# Reshaping an antibody against a loop of a DUF3861 protein

The target was a DUF3861 domain-containing protein from Acidobacteriaceae, and the binder was an antibody Fv.

Target sequence: MPLFRITVEPLPAASSALPEDASALVFDVDNHDDIIAIARRMNGRFDLDEPTSQAFAIGLKLFGEVILKNRQREPFSLIRPAMADFMKAVKGQHTSDSSAQ

Starting Fv: VH: QVQLVQSGAEVKKPGASVKVSCKASGYPSVSPYASWVRQAPGQGIEWMGWIDAVYGAFNYAQKVQGRVTMTTDRSTSTAYMDLRSLRSDDTAVYYCARLGLIYDESTRRYIGKLVWGQGTTVTVSS VL: DVVMTQSPLSLPVTLGQPASISCRSSQSLVDSNGNSKLNWFQQRPGQSPRRLIYKASTRASGVPDRFSGSGSGTDFTLKISRVEAEDVGFYYCMQSHNSTGTFGGGTKVEIK

Modelled complex:
């Protein structure tokens, strides 16, 4: 499975002449998919601009992996039926193969 | 750790221009913020200005207003300071500062903080 | 224009003893959030500047706890509780209020 590094870095406040130190979050995850390639394919869908499309795609893949790996445990099991329906809507009109992406 | 590497020393004549570069290398990457200071031989530190390309914001010190332009290039992780109409009192070491992620061993967390380049000596003489 | 005044200009100290550096601003450095936008920098001989303190009293990451800042508004102090040999060099206060920057004239710290 491909491995990815996720970095969440706060940006300074606008018009900041000398930024303060700020905590960041850096962590590594694996994923069944190439999440960068998926984010690029999702770009422009649903009338979302590029930053919003990227945030949506990355969030969906990270969240979805947690749901898949914890399918039998509350609270993660509670969202599974809705998540399945949502993923079908996101993937659009195909598909005779629901595992395709 | 992120490191900032500035361009090499320059010798210029009065009236010329100089463009100093400040390239981020290493991991993780840096933000598009850059600040510039300079230090004349035997003197204190003088602020020159800053740029933040996220907001399209910048400000320059009055002493260099109209002669300086600061830019960034996100594709190469490089910040630039272009100083025109050079005078002998522009002779200094020029330093850049940028925001980089540094691993803090004491907290075992990444911290966004100022990182400094090694300095670029610019000598202006006739 | 904000003028930053440091004292003393030269500060000879004995190893293990405290040191204190003053900085005065010609204008209040308090922003709309109530923070004083005053920074302290260290420059060791032959090295780039290093930030020690921001917001008057907040220690930057990785800075030893023997360094502390105090003050608000226009009057500020940097203290070194016990000077070590590696603390030799120049110290600068720097205001970053209203998107501008101004350094003080600097204070040379040296061991007697």
């Amino acid at each position: 499975m491909p491995l990815f590094r996720i970095t969440v870095e706060p940006l300074p406040a606008a018009s900041s002449a000398l930024p303060e130190d700020a905590s960041a979050l850096v962590f590594d995850v694996d994923n069944h998919d190439d999440i960068i390639a998926i984010a690029r394919r999702m770009n422009g869908r649903f009338d979302l601009d590029e930053p919003t499309s990227q945030a949506f795609a990355i969030g969906l893949k990270l969240f979805g992996e947690v749901i898949l790996k914890n399918r039998q445990r509350e609270p993660f099991s509670l969202i599974r039926p809705a998540m399945a329906d949502f993923m079908k809507a996101v993937k659009g009109q195909h598909t005779s193969d629901s595992s395709a992406q | 750790q992120v490191q900032l590497v500035q361009s090499g020393a320059e010798v210029k004549k009065p009236g010329a221009s100089v463009k100093v570069s400040c390239k981020a290398s290493g991991y993780p990457s840096v933000s598009p913020y850059a600040s510039w200071v300079r230090q004349a031989p035997g003197q204190g530190i003088e602020w020159m200005g800053w740029i933040d390309a996220v907001y399209g914001a910048f400000n320059y010190a009055q002493k260099v207003q109209g002669r300086v332009t600061m830019t960034t290039d996100r594709s190469t992780s490089t910040a630039y300071m272009d100083l025109r109409s050079l005078r002998s009192d522009d002779t200094a070491v020029y330093y850049c500062a940028r925001l980089g992620l540094i691993y803090d061993e004491s907290t075992r967390r990444y911290i966004g903080k100022l990182v400094w380049g090694q300095g670029t000596t610019v000598t202006v003489s006739s | 224009d904000v003028v930053m005044t440091q004292s003393p200009l030269s500060l000879p100290v004995t190893l293990g003893q405290p040191a204190s550096i003053s900085c005065r601003s010609s204008q209040s450095l308090v922003d709309s959030n109530g923070n004083s936008k005053l920074n302290w920098f260290q420059q060791r001989p032959g090295q780039s500047p290093r930030r020690l303190i921001y917001k008057a009293s907040t220690r930057a990451s990785g800075v030893p706890d023997r360094f502390s800042g105090s003050g608000s508004g226009t009057d500020f102090t940097l203290k070194i509780s016990r000077v070590e040999a590696e603390d030799v060099g120049f110290y600068y206060c720097m205001q970053s209020h209203n998107s501008t920057g101004t350094f003080g004239g600097g204070t040379k710290v040296e061991i007697k």

The site was a long loop, E9 to A24, flanked by the strand residues T7 and V26. It is rich in proline, alanine and serine, with an acidic pair at E20 and D21.

Nothing was assayed: the structures and all effects on binding were computed. H: and L: mark the antibody's heavy and light chains, target residues have no prefix, and numbering is sequential along each chain. Each step was built on, and compared with, the reference, meaning the best design so far.

## Step 1: H:Y55->F and L:S99->T

For this variant, expected binding was on par with the starting design's. Without its hydroxyl, the CDR-H2 ring lost a hydrogen bond to the P12 backbone but lay against P12 and A13. In CDR-L3, threonine gave up serine's bond to the S15 backbone. New hydrogen bonds from CDR-H1 to T7 and E9 may have compensated. The start remained the reference.

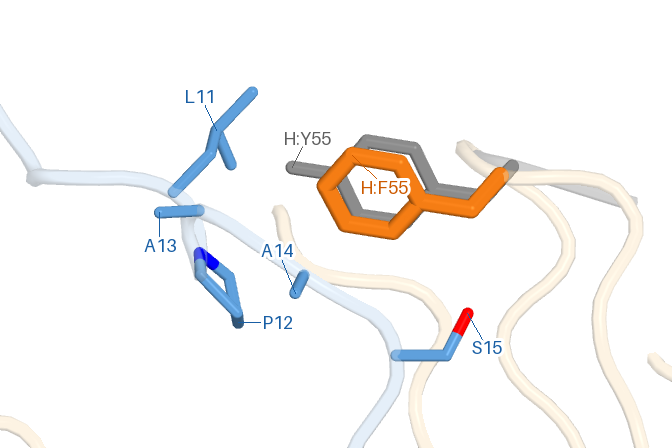
H:Y55->F near L11 to S15, with the old side chain gray, the new one orange and target residues blue. Here and below, any dashes link polar atoms that lie close in one sampled model; a bond that most other predictions lack is treated as absent in the text.

## Step 2: H:L99->Y and H:G112->T

Predicted affinity rose above the reference. In CDR-H3, leucine had rested against P12 and P19; tyrosine kept the P19 contact and hydrogen-bonded to its backbone. Threonine preserved glycine's main-chain pairing with A22, added a side-chain bond to that backbone and touched E9. Hydroxyls plausibly suit a loop with exposed peptide groups, though neither replacement was tested alone. Both were carried forward.

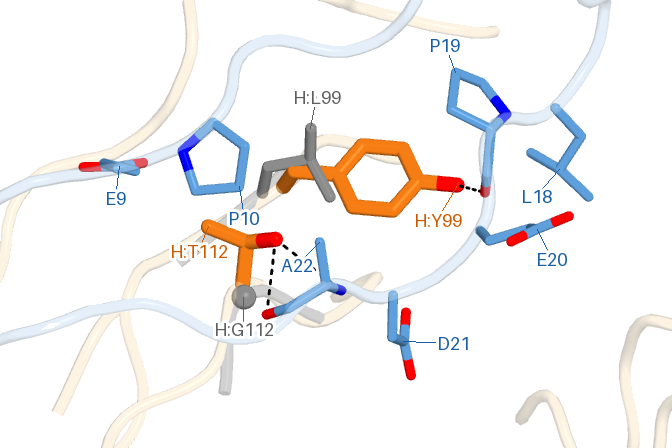
H:L99->Y and H:G112->T beside E9, P10 and L18 to A22.

## Step 3: H:Y110->K and H:I111->Y

The modelled effect on binding was strongly negative. Lysine kept the CDR-H3 main-chain bond to A24 and the contact with V26, but lost the ring's packing against A24. The neighbouring tyrosine met S23, which isoleucine had only grazed. Charge may sit poorly on this nonpolar patch, but such modest contact changes hardly explained so large a drop. Neither was kept.

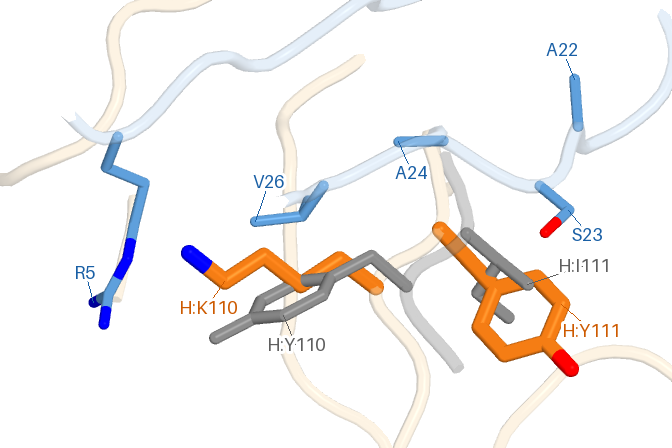
H:Y110->K and H:I111->Y with R5, A22 to A24 and V26.

## Step 4: H:S29->V and L:S96->T

This variant was predicted to bind about as favorably as the reference. Valine, having no hydroxyl, lost the CDR-H1 hydrogen bond to E9, while the CDR-L3 contact shifted from L18 to A17. Elsewhere, H:S35 and L:R51 gained bonds to the loop's backbone, perhaps offsetting the loss. The reference stood.

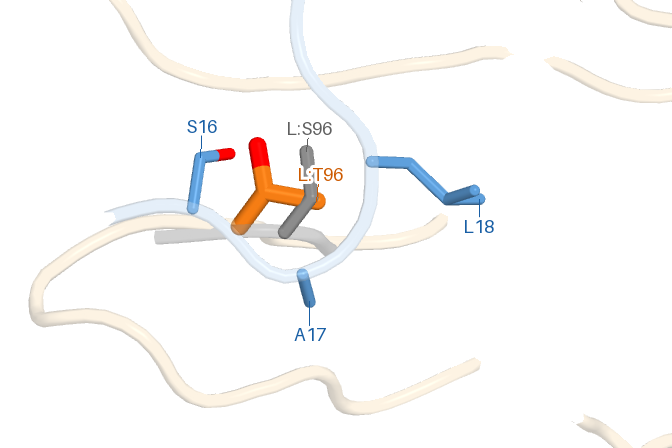
L:S96->T beside S16, A17 and L18.

## Step 5: H:S29->E and H:S31->G

Computed affinity stayed level. Glutamate lost serine's bond to E9 and found no lasting partner, unsurprising for one carboxylate near another. H:31 was at the fringe of the interface as either serine or glycine. The E9 bond again looked dispensable, and the reference was unchanged.

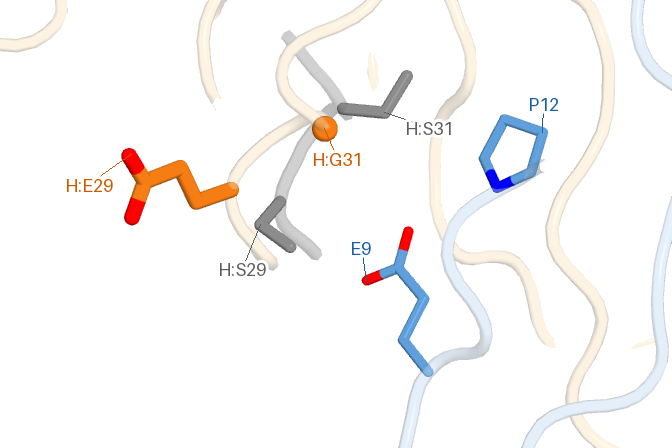
H:S29->E and H:S31->G near E9 and P12.

## Step 6: H:Y33->V and L:Y54->N

In the model, these replacements appeared to leave the binder worse at binding. Valine in CDR-H1 still touched P12 and P19 but could not make tyrosine's bond to the A17 backbone. In the light framework, asparagine kept contact with E20 but not D21, and the salt bridge from L:K55 to E20 disappeared. Either lost ring could have mattered, and both replacements were dropped.

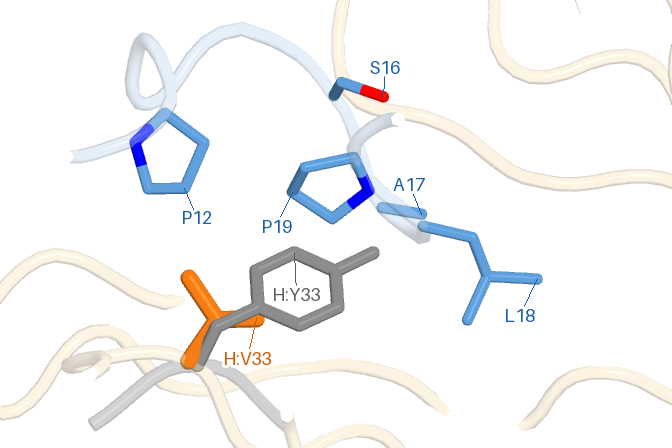
H:Y33->V among P12 and S16 to P19.

## Step 7: L:Y54->T and L:K55->R

We would expect binding on par with the reference's. Threonine traded the ring's contact with D21 for a hydrogen bond to E20, and arginine in CDR-L2 maintained lysine's salt bridge to E20. A ring at L:54 therefore seemed optional, at least with these polar partners for the glutamate. The reference stayed.

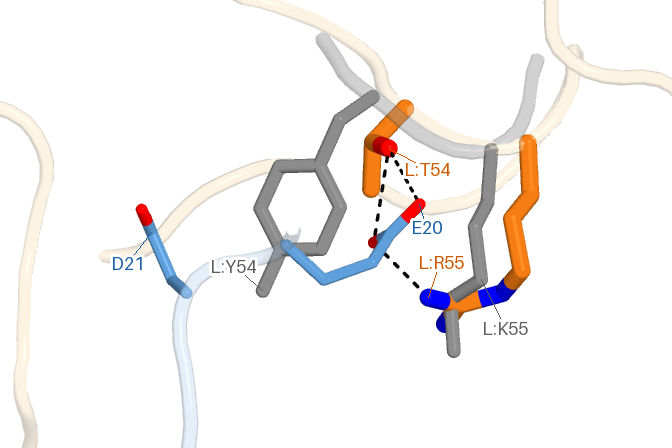
L:Y54->T and L:K55->R facing E20 and D21.

## Step 8: H:Y27->I and H:Y110->L

Predicted affinity sank below the reference. Neither residue at H:27 engaged the target consistently. Leucine at H:110, like lysine earlier, retained the A24 main-chain bond and V26 contact but lost the packing against A24. Since leucine is uncharged, the broad ring may be what this position favors, although both tests included a second replacement. The pair was discarded.

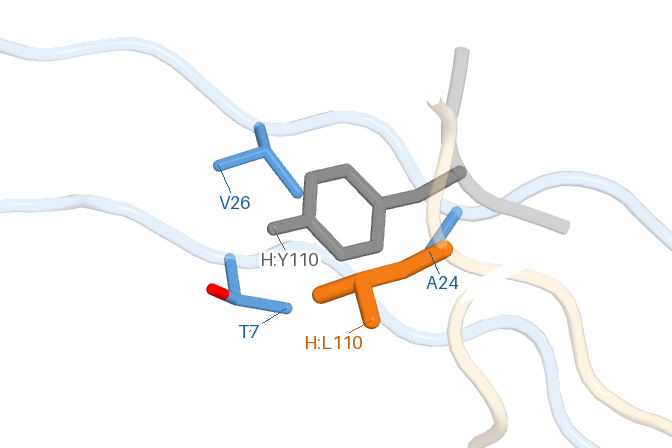
H:Y110->L with T7, A24 and V26.

## Step 9: H:V54->Y and L:N98->K

The computed effect on binding was neutral. Tyrosine in CDR-H2 lost valine's hydrophobic contact with L11. In CDR-L3, where asparagine had only brushed the loop, lysine paired with A17 through its main chain, an interaction that does not require a charge. Gain and loss may have cancelled, and the reference held.

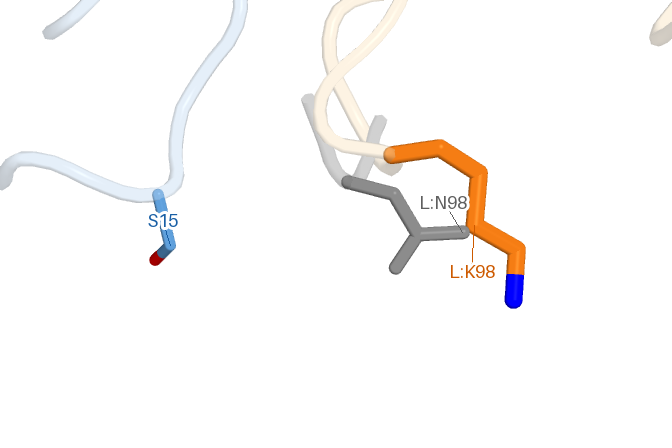
L:N98->K near S15.

## Step 10: H:Y55->R and L:N98->T

This variant was predicted to bind more favorably than the reference. Tyrosine had by now been touching only A14, whereas arginine, a long hydrogen-bond donor, reached the P12 backbone. Threonine remained as peripheral as asparagine. Nearby, H:P32 met L11, and H:S35 and H:W47 engaged A17, although the L:K55 salt bridge was lost. Arginine looked the likelier contributor but was not isolated. Both entered the reference.

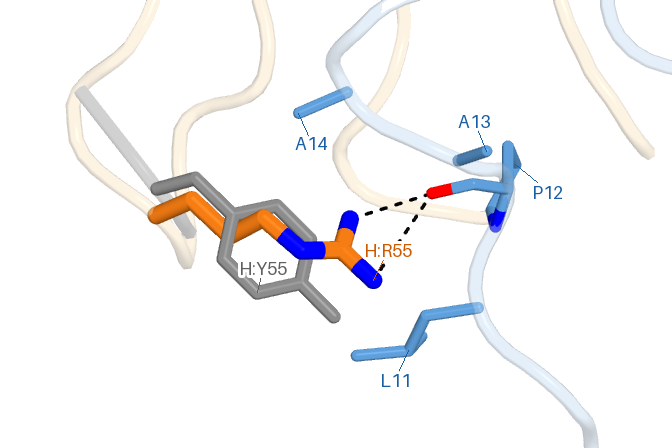
H:Y55->R alongside L11 to A14.

## Step 11: H:S29->T and H:Y99->I

Predicted affinity stayed level. Threonine only skimmed E9, where serine had hydrogen-bonded. Isoleucine lost tyrosine's P12 contact and its bond to the P19 backbone, yet still leaned on P19. This suggested that nonpolar contact with the proline mattered more than the hydroxyl. Neither replacement was adopted.

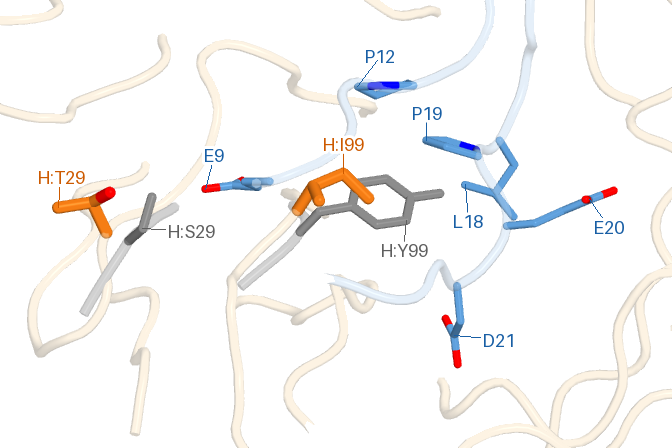
H:S29->T and H:Y99->I with E9, P12 and L18 to D21.

## Step 12: H:R55->K and L:M94->R

In the model, this variant appeared worse at binding. Lysine failed to keep arginine's bond to P12. In CDR-L3, arginine still touched L18, but put a charge where methionine had offered a hydrophobic partner. L:F41 lost contact with L18, L:R51 lost its salt bridge to D21, and H:L114 its main-chain bond to D21. Either replacement could have been costly, and the reference was retained.

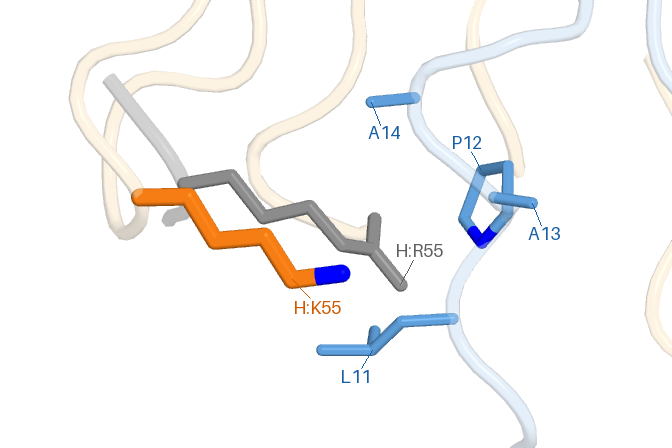
H:R55->K alongside L11 to A14.

## Step 13: H:R55->W and H:Y99->A

Expected binding was weaker than the reference's. Tryptophan, also a donor, preserved the P12 backbone bond and added contact with A14. Alanine fell short of both P12 and P19. Lost cover over the prolines seemed the likelier cause, though tryptophan's bulk could not be excluded. Neither was carried forward.

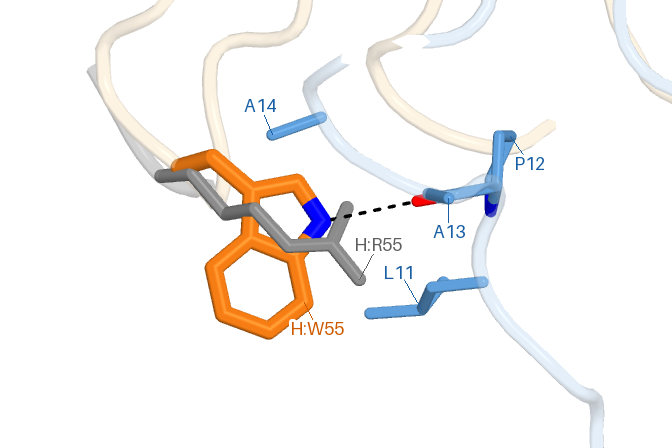
H:R55->W alongside L11 to A14.

## Step 14: H:A97->Y and L:S96->Y

Predicted affinity sank far below the reference. The CDR-H3 tyrosine pressed against L18, which alanine had scarcely reached. The CDR-L3 tyrosine bonded to E20, while the main-chain bond from that position to S16 vanished. H:S35 and H:L114 also lost their bonds to A17 and D21. The added rings probably crowded the space around L18 and displaced the loop. Both were rejected.

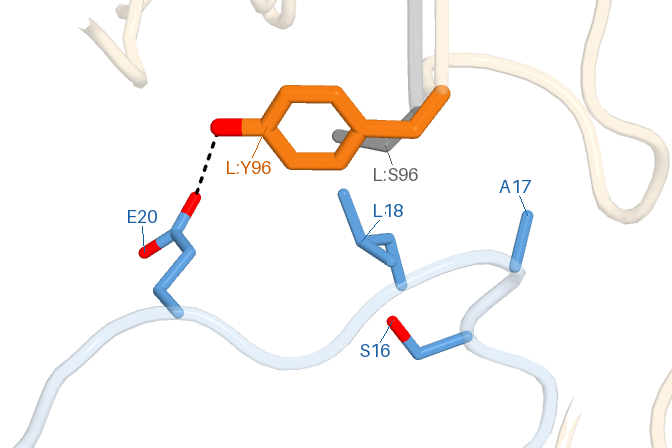
L:S96->Y with S16 to L18 and E20.

## Step 15: H:Y99->L and H:G100->P

The modelled effect on binding was positive. Restoring leucine gave up the bond to the P19 backbone but kept contact with both prolines. H:100 made no persistent target contact as glycine or proline, so any benefit there was presumably indirect, perhaps a stiffer CDR-H3. H:W47 gained a bond to the A17 backbone, and L:S96 returned to L18. Both replacements were kept, their contributions unresolved.

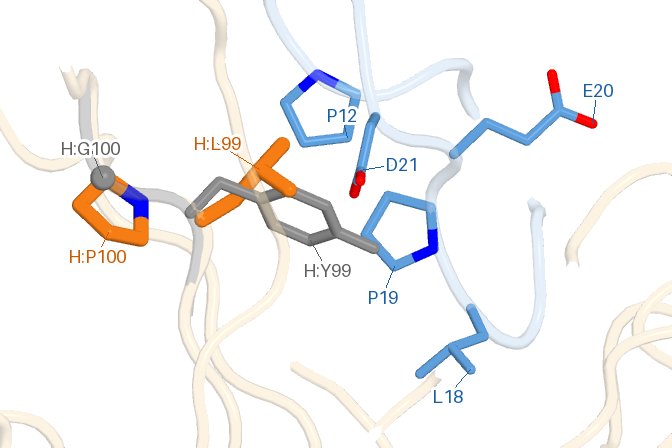
H:Y99->L and H:G100->P near P12 and L18 to D21.

## The resulting design

The step 15 design was the best overall, differing from the start by H:Y55->R, H:G100->P, H:G112->T and L:N98->T. It was predicted to bind far better than the start, with moderate confidence in the modelled interface.

Final Fv: VH: QVQLVQSGAEVKKPGASVKVSCKASGYPSVSPYASWVRQAPGQGIEWMGWIDAVRGAFNYAQKVQGRVTMTTDRSTSTAYMDLRSLRSDDTAVYYCARLPLIYDESTRRYITKLVWGQGTTVTVSS VL: DVVMTQSPLSLPVTLGQPASISCRSSQSLVDSNGNSKLNWFQQRPGQSPRRLIYKASTRASGVPDRFSGSGSGTDFTLKISRVEAEDVGFYYCMQSHTSTGTFGGGTKVEIK

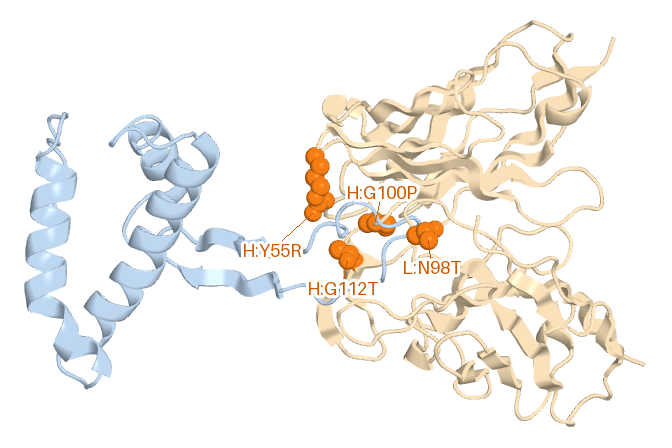
The final complex, with the target pale blue, the binder pale orange and side chains that differ from the start as orange spheres.

## What this target wants

Because replacements came in pairs, single-position preferences remain inferences. The predictions favored hydrogen bonds to the loop's backbone: arginine at H:55 for P12, H:W47 for A17, threonine at H:112 for A22, and the H:110 main chain for A24. They also favored nonpolar cover, with tyrosine at H:33 and a sizeable side chain such as leucine at H:99 over the prolines, and tyrosine at H:110 beside V26.

L18 sat among L:F41, L:M94 and H:L114, and seemed best served by uncharged neighbours and small residues at H:97 and L:96. The acidic pair had basic partners, L:K37 for E20 and L:R51 for D21, while H:29 tolerated varied chemistry.

The models argued against crowding or adding charge around L18, shrinking H:33 or cutting H:99 to alanine, and removing the ring at H:110.